User: What chemical problem does this site on the DUF4878 domain-containing protein from Chitinophaga pose for a nanobody?

Model: It mixes hydrophobic and polar groups across helices, strands and loops. A binder has to cover nonpolar side chains while accommodating nearby lysines and aspartates, whose charges are costly to bury without a partner. All structures and outcomes here are computer predictions, not measurements.

User: These are the sequences, numbered sequentially along each chain rather than by an antibody scheme.

Target: MKYLILFCFTLLVTNCDAQTSPVNVVKEYLSAIDSFDYVKAKKLLILNDNNLKSLQNIKKASDSMTPSKRAKYLSNKKVYHFKEEKVSAETAKIIATNNQGDFTVAIVFNLKKVGNKWLINDYTSDI

Starting nanobody: QVQLVESGGGLVQPGGSLRLSCAASGFTSDDTTDGWFRQDPGKEREFVAALAKLSGLKAYADSVKGRFTISRDNAKNTLYLQMNNPKPEDTAVYYCARGDDFDLTSEPSEYDYWGQGTQVTVSS

This is the structural model for those sequences.
């Protein structure tokens, strides 16, 4: 009984139903980037030219890291705070912030609902 | 051989605008984090903004957020700081800096190369 409930909860968490919530899509995308999981990151994007180019550039940068830089990066996982700026039936704007004491990285994600899934349409850190 | 050269400093009125440039030469790698710092006489360098080139992610000090914009022209290998609505407290010598780190940082020690600086004076 208890293990069946746990397995059902684990299956729900691992079933990528995160794409039913725009904030969860952003969380999963940033987690995937921080873990160098570009297959997962790609699945969370609308596959337009800008998103594909940005992902290729990020992957190129991570592929050029030395093993010691990769280990340092993985040991220093970023913590983001999320704000739902606007959420409608078909579009969403999510702001992710990472406060590093003396500065903040802020990323604005714009998402669209495609079928039953939320996907990242674009993002910018110029705010 | 490697060099960072700032330009575009000068006198600006509050509410006006000024654009700083930082021309980079002699570098062979594009996997860089570029930054702007500023310094008053007798004080430590203060972080202003940074750009991680390949990710395109940017960070700003809270004191300049919404007023200053960092950007880069890859064809010219030139970093910019657009200073809108400057305040008298933005008066300082501005330095550009480059590190070979993939990630954003405000720590001056993480930047290996520095320009000579350009003076910005915001009239009161």
């Amino acid at each position: 009984m208890k293990y069946l409930i746990l397995f059902c909860f684990t299956l729900l968490v691992t079933n990528c139903d995160a794409q039913t919530s725009p904030v969860n899509v952003v969380k999963e995308y940033l987690s995937a980037i921080d873990s160098f999981d570009y297959v997962k990151a790609k699945k969370l994007l609308i596959l337009n030219d800008n998103n594909l180019k940005s992902l290729q550039n990020i992957k190129k940068a991570s592929d050029s890291m030395t093993p010691s830089k990769r280990a340092k990066y993985l040991s220093n996982k970023k913590v983001y705070h999320f704000k739902e700026e606007k959420v409608s039936a078909e579009t969403a704007k999510i702001i992710a912030t990472n406060n590093q004491g003396d500065f903040t990285v802020a990323i604005v994600f714009n998402l669209k609902k495609v079928g039953n899934k939320w996907l990242i349409n674009d993002y910018t850190s110029d705010i | 051989q490697v060099q960072l050269v700032e330009s575009g400093g000068g006198l600006v009125q509050p509410g006006g605008s000024l654009r700083l440039s930082c021309a980079a030469s002699g570098f062979t790698s594009d996997d860089t984090t570029d930054g702007w710092f500023r310094q008053d006489p007798g004080k430590e360098r203060e972080f202003v903004a940074a750009l991680a080139k390949l990710s395109g992610l940017k960070a700003y000090a809270d004191s300049v957020k919404g007023r200053f914009t960092i950007s880069r022209d890859n064809a010219k290998n030139t970093l910019y700081l657009q200073m809108n609505n400057p305040k008298p407290e933005d008066t300082a010598v501005y330095y550009c800096a480059r590190g070979d780190d993939f990630d954003l940082t405000s720590e001056p020690s993480e930047y290996d190369y520095w320009g000579q600086g350009t003076q910005v004076t915001v009239s009161s």

Does Gly56Gln/Thr105Leu in the binder impair predicted binding?

Model: No, predicted binding is left intact, and the starting sequence remains the working design. Binder position 56, in CDR2, only grazes target Ser125 before and after, as does position 105, in CDR3, with target Phe103. Neither larger side chain finds a real partner.

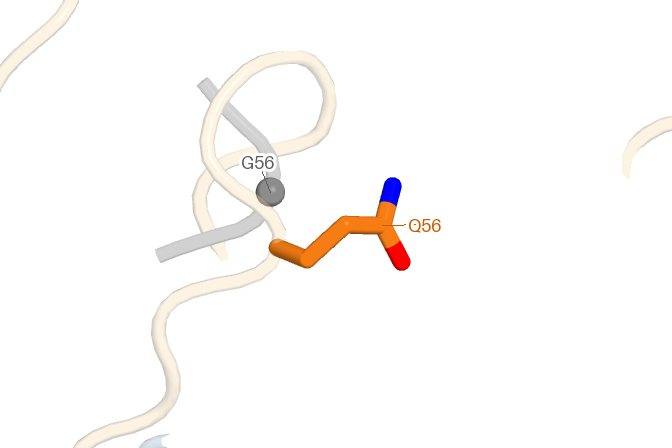
Binder Gly56Gln, with no target residue near enough to draw; close-ups show old side chains in gray, new ones in orange and target residues in blue. In every panel, a dashed line is a polar contact in that particular model; the text follows the consensus of the predictions, so the two can differ.

User: Does the Gly56His/Ala59Met candidate show enhanced affinity over the working design?

Model: No, predicted affinity is comparable, so it is not kept. His56 reaches target Ile58. In CDR2, Met59 retains alanine's contact with target Phe103 and adds target Val105, while binder Leu54 touches more of the target. Extra contact alone does not ensure a gain.

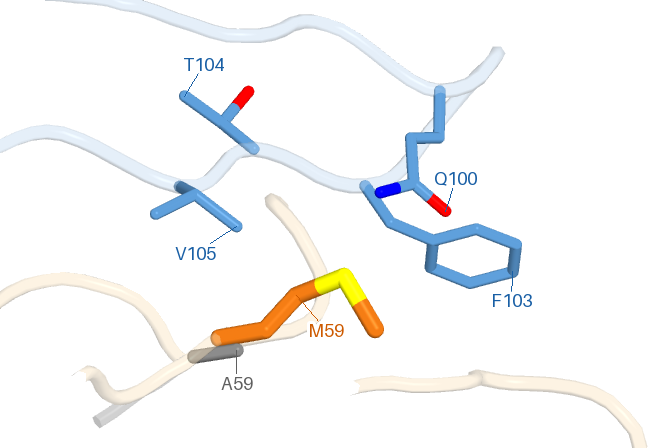
Binder Ala59Met with target Gln100, Phe103, Thr104 and Val105.

User: Could Phe102Met/Asp103Met in CDR3 cost the binder some of its grip?

Model: No, the modelled grip stays as before, and the working design stands. Met102 keeps phenylalanine's contacts with target Ala61 and Met65 but loses Tyr73. Met103 trades a salt bridge to target Lys78 for contact with target Lys72, Tyr73 and Asn76. Neither the ring nor the salt bridge appears essential, though the new contacts may compensate.

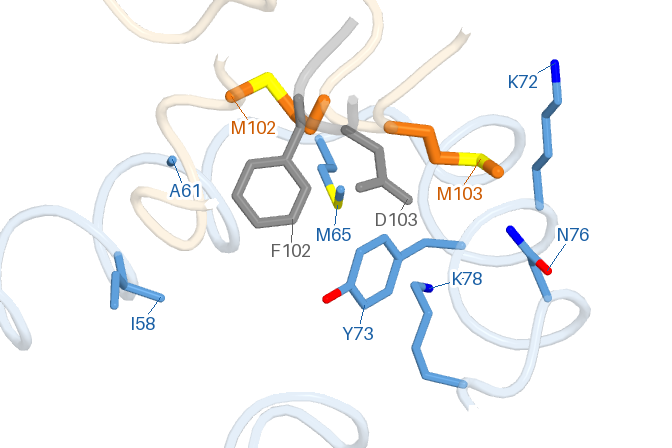
Binder Phe102Met/Asp103Met with target residues including Ala61, Met65, Tyr73 and Lys78.

User: So if I introduce Leu54Ile/Ser106Ile, does binding go down?

Model: Yes, predicted binding drops, and the candidate is discarded. In the working design, CDR2's Leu54 rests against target Ala61, and CDR3's Ser106 hydrogen-bonds to target Asp102 while touching target Phe103. Isoleucine has no hydroxyl for that bond and branches close to the backbone, so either substitution could be responsible. The new complex is too uncertain to inspect.

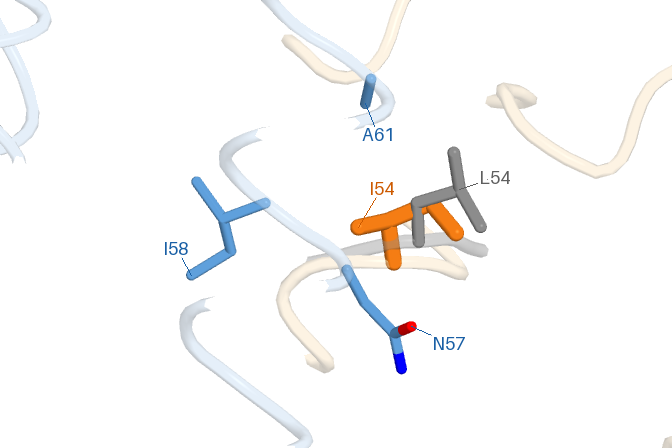
Binder Leu54Ile with target Asn57, Ile58 and Ala61.

User: State how Asp31Asn/Ser55Thr alters the interaction.

Model: The predicted interaction is enhanced, and this becomes the working design. In CDR1, Asp31 only brushes target Ser64, whereas Asn31 hydrogen-bonds to it and to the backbone of target Ala61. An amide can donate hydrogen bonds, which a carboxylate cannot. In CDR2, Thr55 firms up a faint contact with target Ile58, plausibly through its added methyl. Either may drive the gain, which comes despite binder Asp100 losing its backbone hydrogen bond to target Lys69.

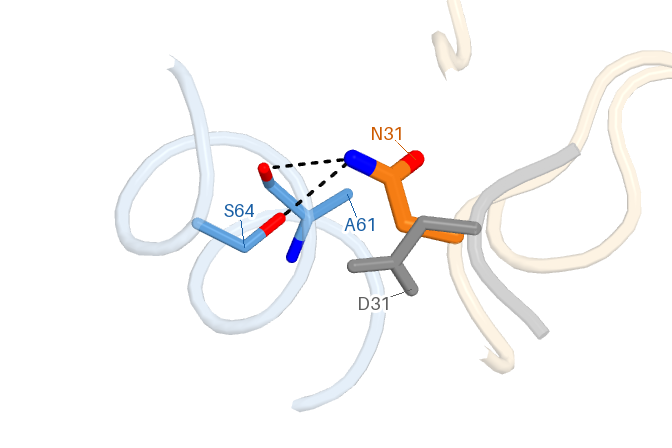
Binder Asp31Asn with target Ala61 and Ser64.

User: Does Ala59Leu impair binding?

Model: Yes, predicted binding is severely impaired, with no dependable binding arrangement, so alanine stays. Ala59 sits against target Phe103. Since methionine is tolerated here in an earlier candidate, size alone is an unlikely explanation. Leucine's forked side chain may not fit where a flexible, unbranched one can.

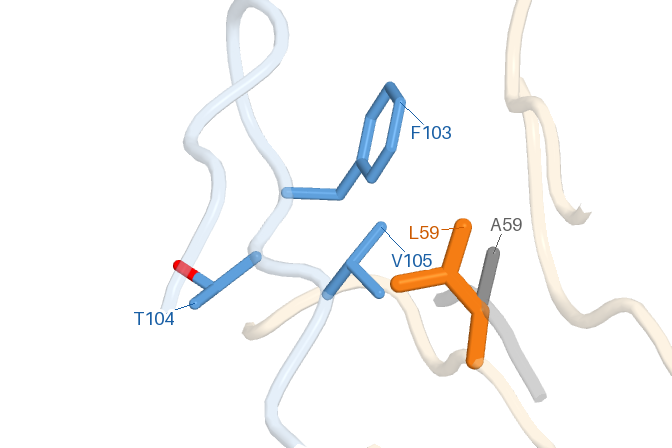
Binder Ala59Leu with target Phe103, Thr104 and Val105.

User: Does Asp103Tyr/Thr105Trp show enhanced affinity?

Model: No, predicted affinity is greatly diminished, and the pair is dropped. Binder Asp103 touches target Tyr73 and pairs with target Lys78, while Thr105 skims target Phe103. The new contacts cannot be placed reliably. Methionine and leucine are tolerated at these respective positions, so the bulk of one or both rings is a likelier cause than the lost charge.

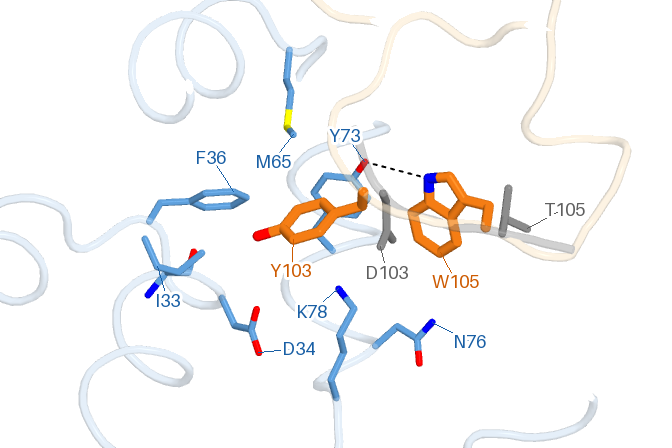
Binder Asp103Tyr/Thr105Trp with target residues including Phe36, Met65, Tyr73 and Lys78.

User: Could Asp101Ser/Phe102Asn loosen the grip?

Model: No, the modelled grip tightens, and both substitutions are carried forward. Yet this stretch of CDR3 touches less of the target. Ser101 largely gives up aspartate's contact with target Lys69. Asn102 keeps target Ala61 but loses Ser62, Met65 and Tyr73, and binder Asp103 loses its salt bridge to target Lys78. The contacts do not explain the gain; smaller side chains might let the loop settle more easily.

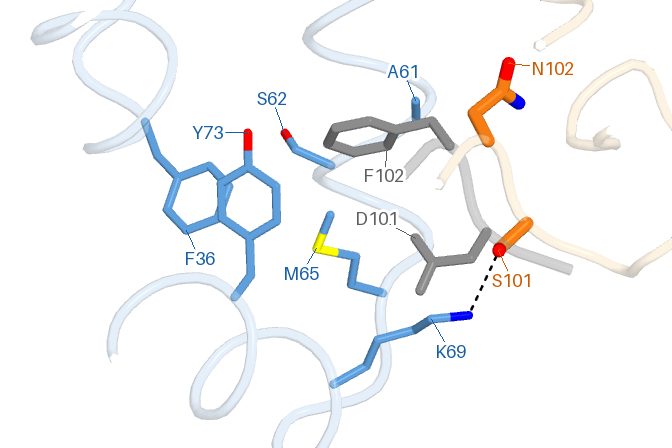
Binder Asp101Ser/Phe102Asn with target residues including Ala61, Met65, Lys69 and Tyr73.

User: So if I add Asp100Asn/Asp103Glu, does binding go down?

Model: No, predicted binding goes up, making this the working design. Binder position 100, in CDR3, has no lasting target contact either way. Asp103 now only brushes target Met65 and Lys69, but glutamate, longer by a methylene, forms a salt bridge with that lysine. The added reach is a plausible cause, though neutralizing Asp100 may also help.

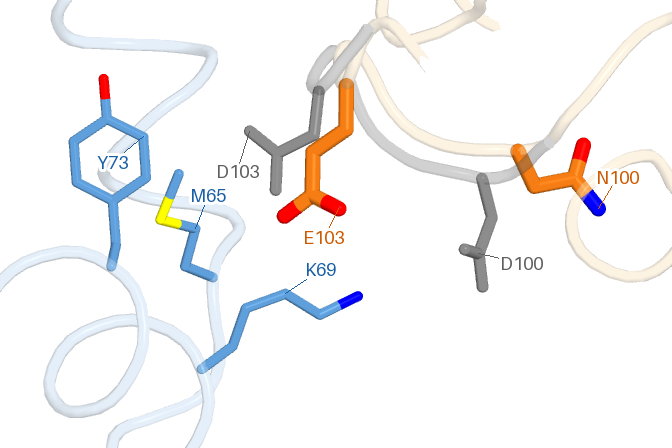
Binder Asp100Asn/Asp103Glu with target Met65, Lys69 and Tyr73.

User: State how Leu57Phe/Leu104Ile alters the interaction.

Model: The predicted interaction is sharply diminished, so both leucines stay. Binder position 57, in CDR2, shifts from target Ile107 to Tyr123, and position 104, in CDR3, from target Val105 to Phe103. Binder framework Lys65 also loses contact with target Thr104. Both replacements are hydrophobic, which suggests that shape matters against these strands, though neither can be blamed alone.

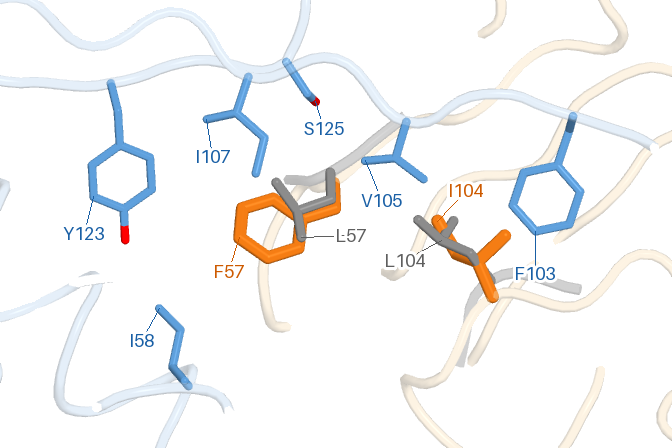
Binder Leu57Phe/Leu104Ile with target residues including Phe103, Val105, Ile107 and Tyr123.

User: Does Leu54Thr/Ser106Val impair binding?

Model: Yes, predicted binding is heavily impaired, and the candidate is set aside without a trustworthy model of its complex. By now binder Leu54 lies along target Asn57, Lys60 and Ala61, with a backbone hydrogen bond to Asn57. Shorter threonine would probably cover less of that helix, and valine cannot replace Ser106's hydrogen bond to target Asp102. As with the isoleucines, the two effects are inseparable.

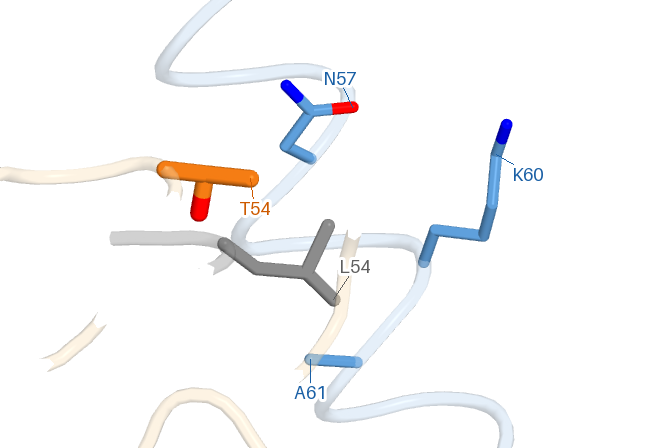
Binder Leu54Thr with target Asn57, Lys60 and Ala61.

User: Does Asn102Gln/Thr105Glu show enhanced affinity?

Model: No, predicted affinity is much diminished, and neither is retained. Binder position 102 still touches target Ala61, and 105 still grazes target Phe103, so the contacts offer no explanation. Glutamate might bring unwelcome charge near target Asp102, but that is conjecture.

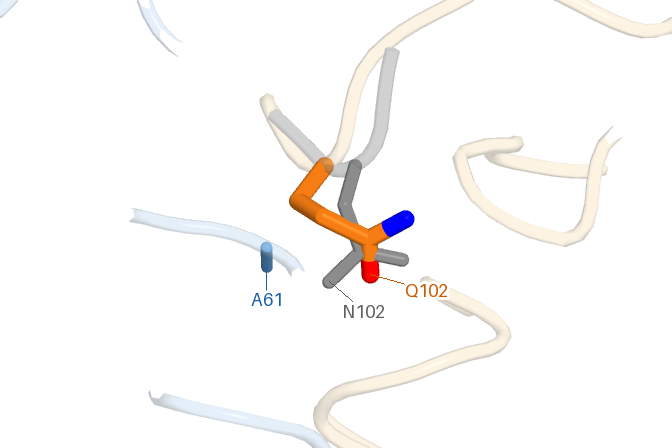
Binder Asn102Gln with target Ala61.

User: Could Tyr111Trp cost the binder some grip?

Model: No, the modelled grip tightens, and Trp111 joins the working design. Neither ring at this CDR3 position makes lasting contact with the target. Binder Leu54 even loses its hydrogen bond to target Asn57, and binder Leu104 its contact with target Val105. The benefit is presumably indirect, perhaps through support for the loop's conformation.

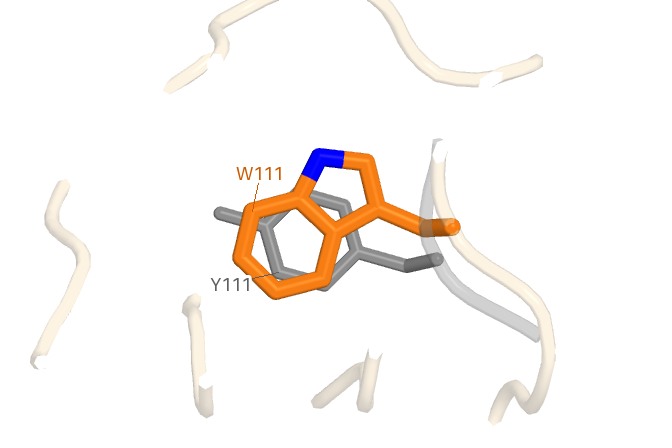
Binder Tyr111Trp, with no target residue near enough to draw.

User: So with Ala59Trp/Leu104Tyr, does binding go down?

Model: Yes, predicted binding drops steeply, leaving the working design unchanged. Binder Ala59 and Leu104 both meet target Phe103, and large rings could crowd it. That fits the Ala59Leu result, but the tyrosine may share the blame, and the modelled complex is too doubtful to tell.

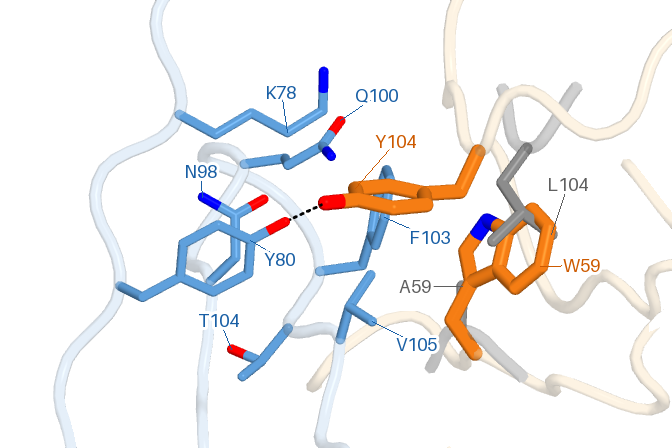
Binder Ala59Trp/Leu104Tyr with target residues including Phe103, Thr104 and Val105.

User: State how Asn31Ile/Lys58Val alters the interaction.

Model: The predicted interaction is greatly weakened, so the pair is rejected. Ile31 touches target Ser64 but loses asparagine's hydrogen bond. In CDR2, Val58 keeps the backbone hydrogen bond to target Ser125 but loses lysine's close fit against it and the salt bridge to target Asp126. Binder Leu104 also leaves target Phe103. Stripping these polar target groups of their partners probably contributes.

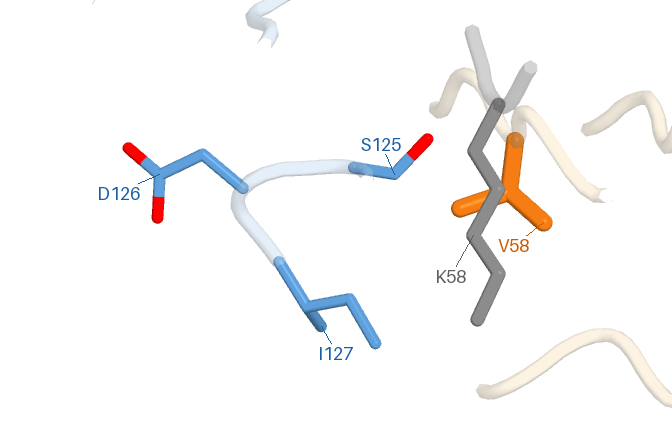
Binder Lys58Val with target Ser125, Asp126 and Ile127.

User: Does Thr32Ile/Ala52Pro impair binding?

Model: No, it improves predicted binding, and both are adopted. Neither position, in CDR1 and CDR2 respectively, holds a contact with the target before or after. Nearby, binder Gly56 gains a backbone hydrogen bond to target Ser125 and binder Leu57 adds target Tyr123, while binder Thr55 leaves target Ile58. Proline may stiffen CDR2 in a useful shape, or isoleucine may improve packing within the binder.

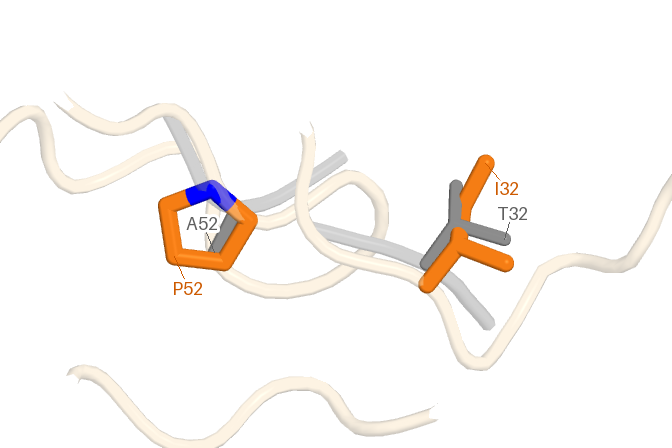
Binder Thr32Ile/Ala52Pro, with no target residue near enough to draw.

User: Which design comes out best overall?

Model: This last candidate does, with a confidently modelled interface and far stronger predicted binding than the start. It carries Asp31Asn/Thr32Ile/Ala52Pro/Ser55Thr/Asp100Asn/Asp101Ser/Phe102Asn/Asp103Glu/Tyr111Trp.

Final nanobody: QVQLVESGGGLVQPGGSLRLSCAASGFTSDNITDGWFRQDPGKEREFVAALPKLTGLKAYADSVKGRFTISRDNAKNTLYLQMNNPKPEDTAVYYCARGNSNELTSEPSEWDYWGQGTQVTVSS

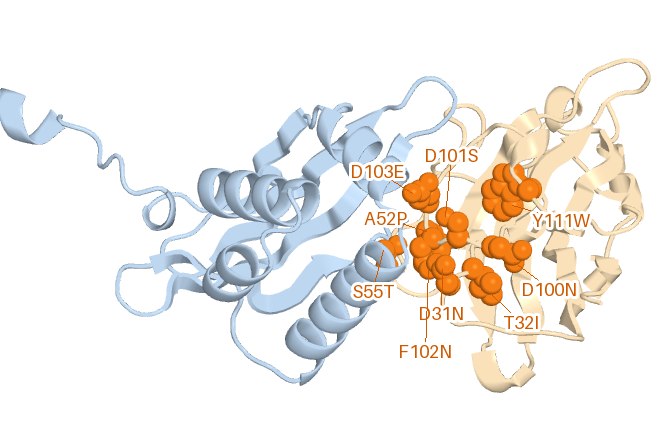
The whole final complex, with the target pale blue, the binder pale orange and side chains that differ from the start as orange spheres.

User: What does this target want from a binder?

Model: The predictions favor well-fitted hydrophobic contacts bordered by polar partners. Binder Phe47, Ala59 and Leu104 gather around target Phe103, binder Leu57 covers target Ile107 and Tyr123, and binder Leu54 lies along the helix near target Ala61.

Around these, the favored design has an amide at binder 31 for target Ser64, a lysine at 58 for target Asp126 and a small hydroxyl side chain at 106 for target Asp102. Binder Asp30 pairs with target Lys60, and the binder's framework Tyr60 and Asp62 hydrogen-bond to target Thr104, though these positions are untested.

The predictions also favor a less acidic CDR3, with asparagine at 102 and glutamate at 103, although Glu103's salt bridge is not evident in the final model. Trp111 and the Ile32/Pro52 pair suggest value in shaping the loops from outside the interface.

They disfavor leucine at binder 59. With less certainty, because the substitutions come in pairs, they also argue against large rings at 57, 59 and 103 to 105, beta-branched residues at 54, 104 and 106, Gln102 with Glu105, and nonpolar replacements for Asn31 and Lys58.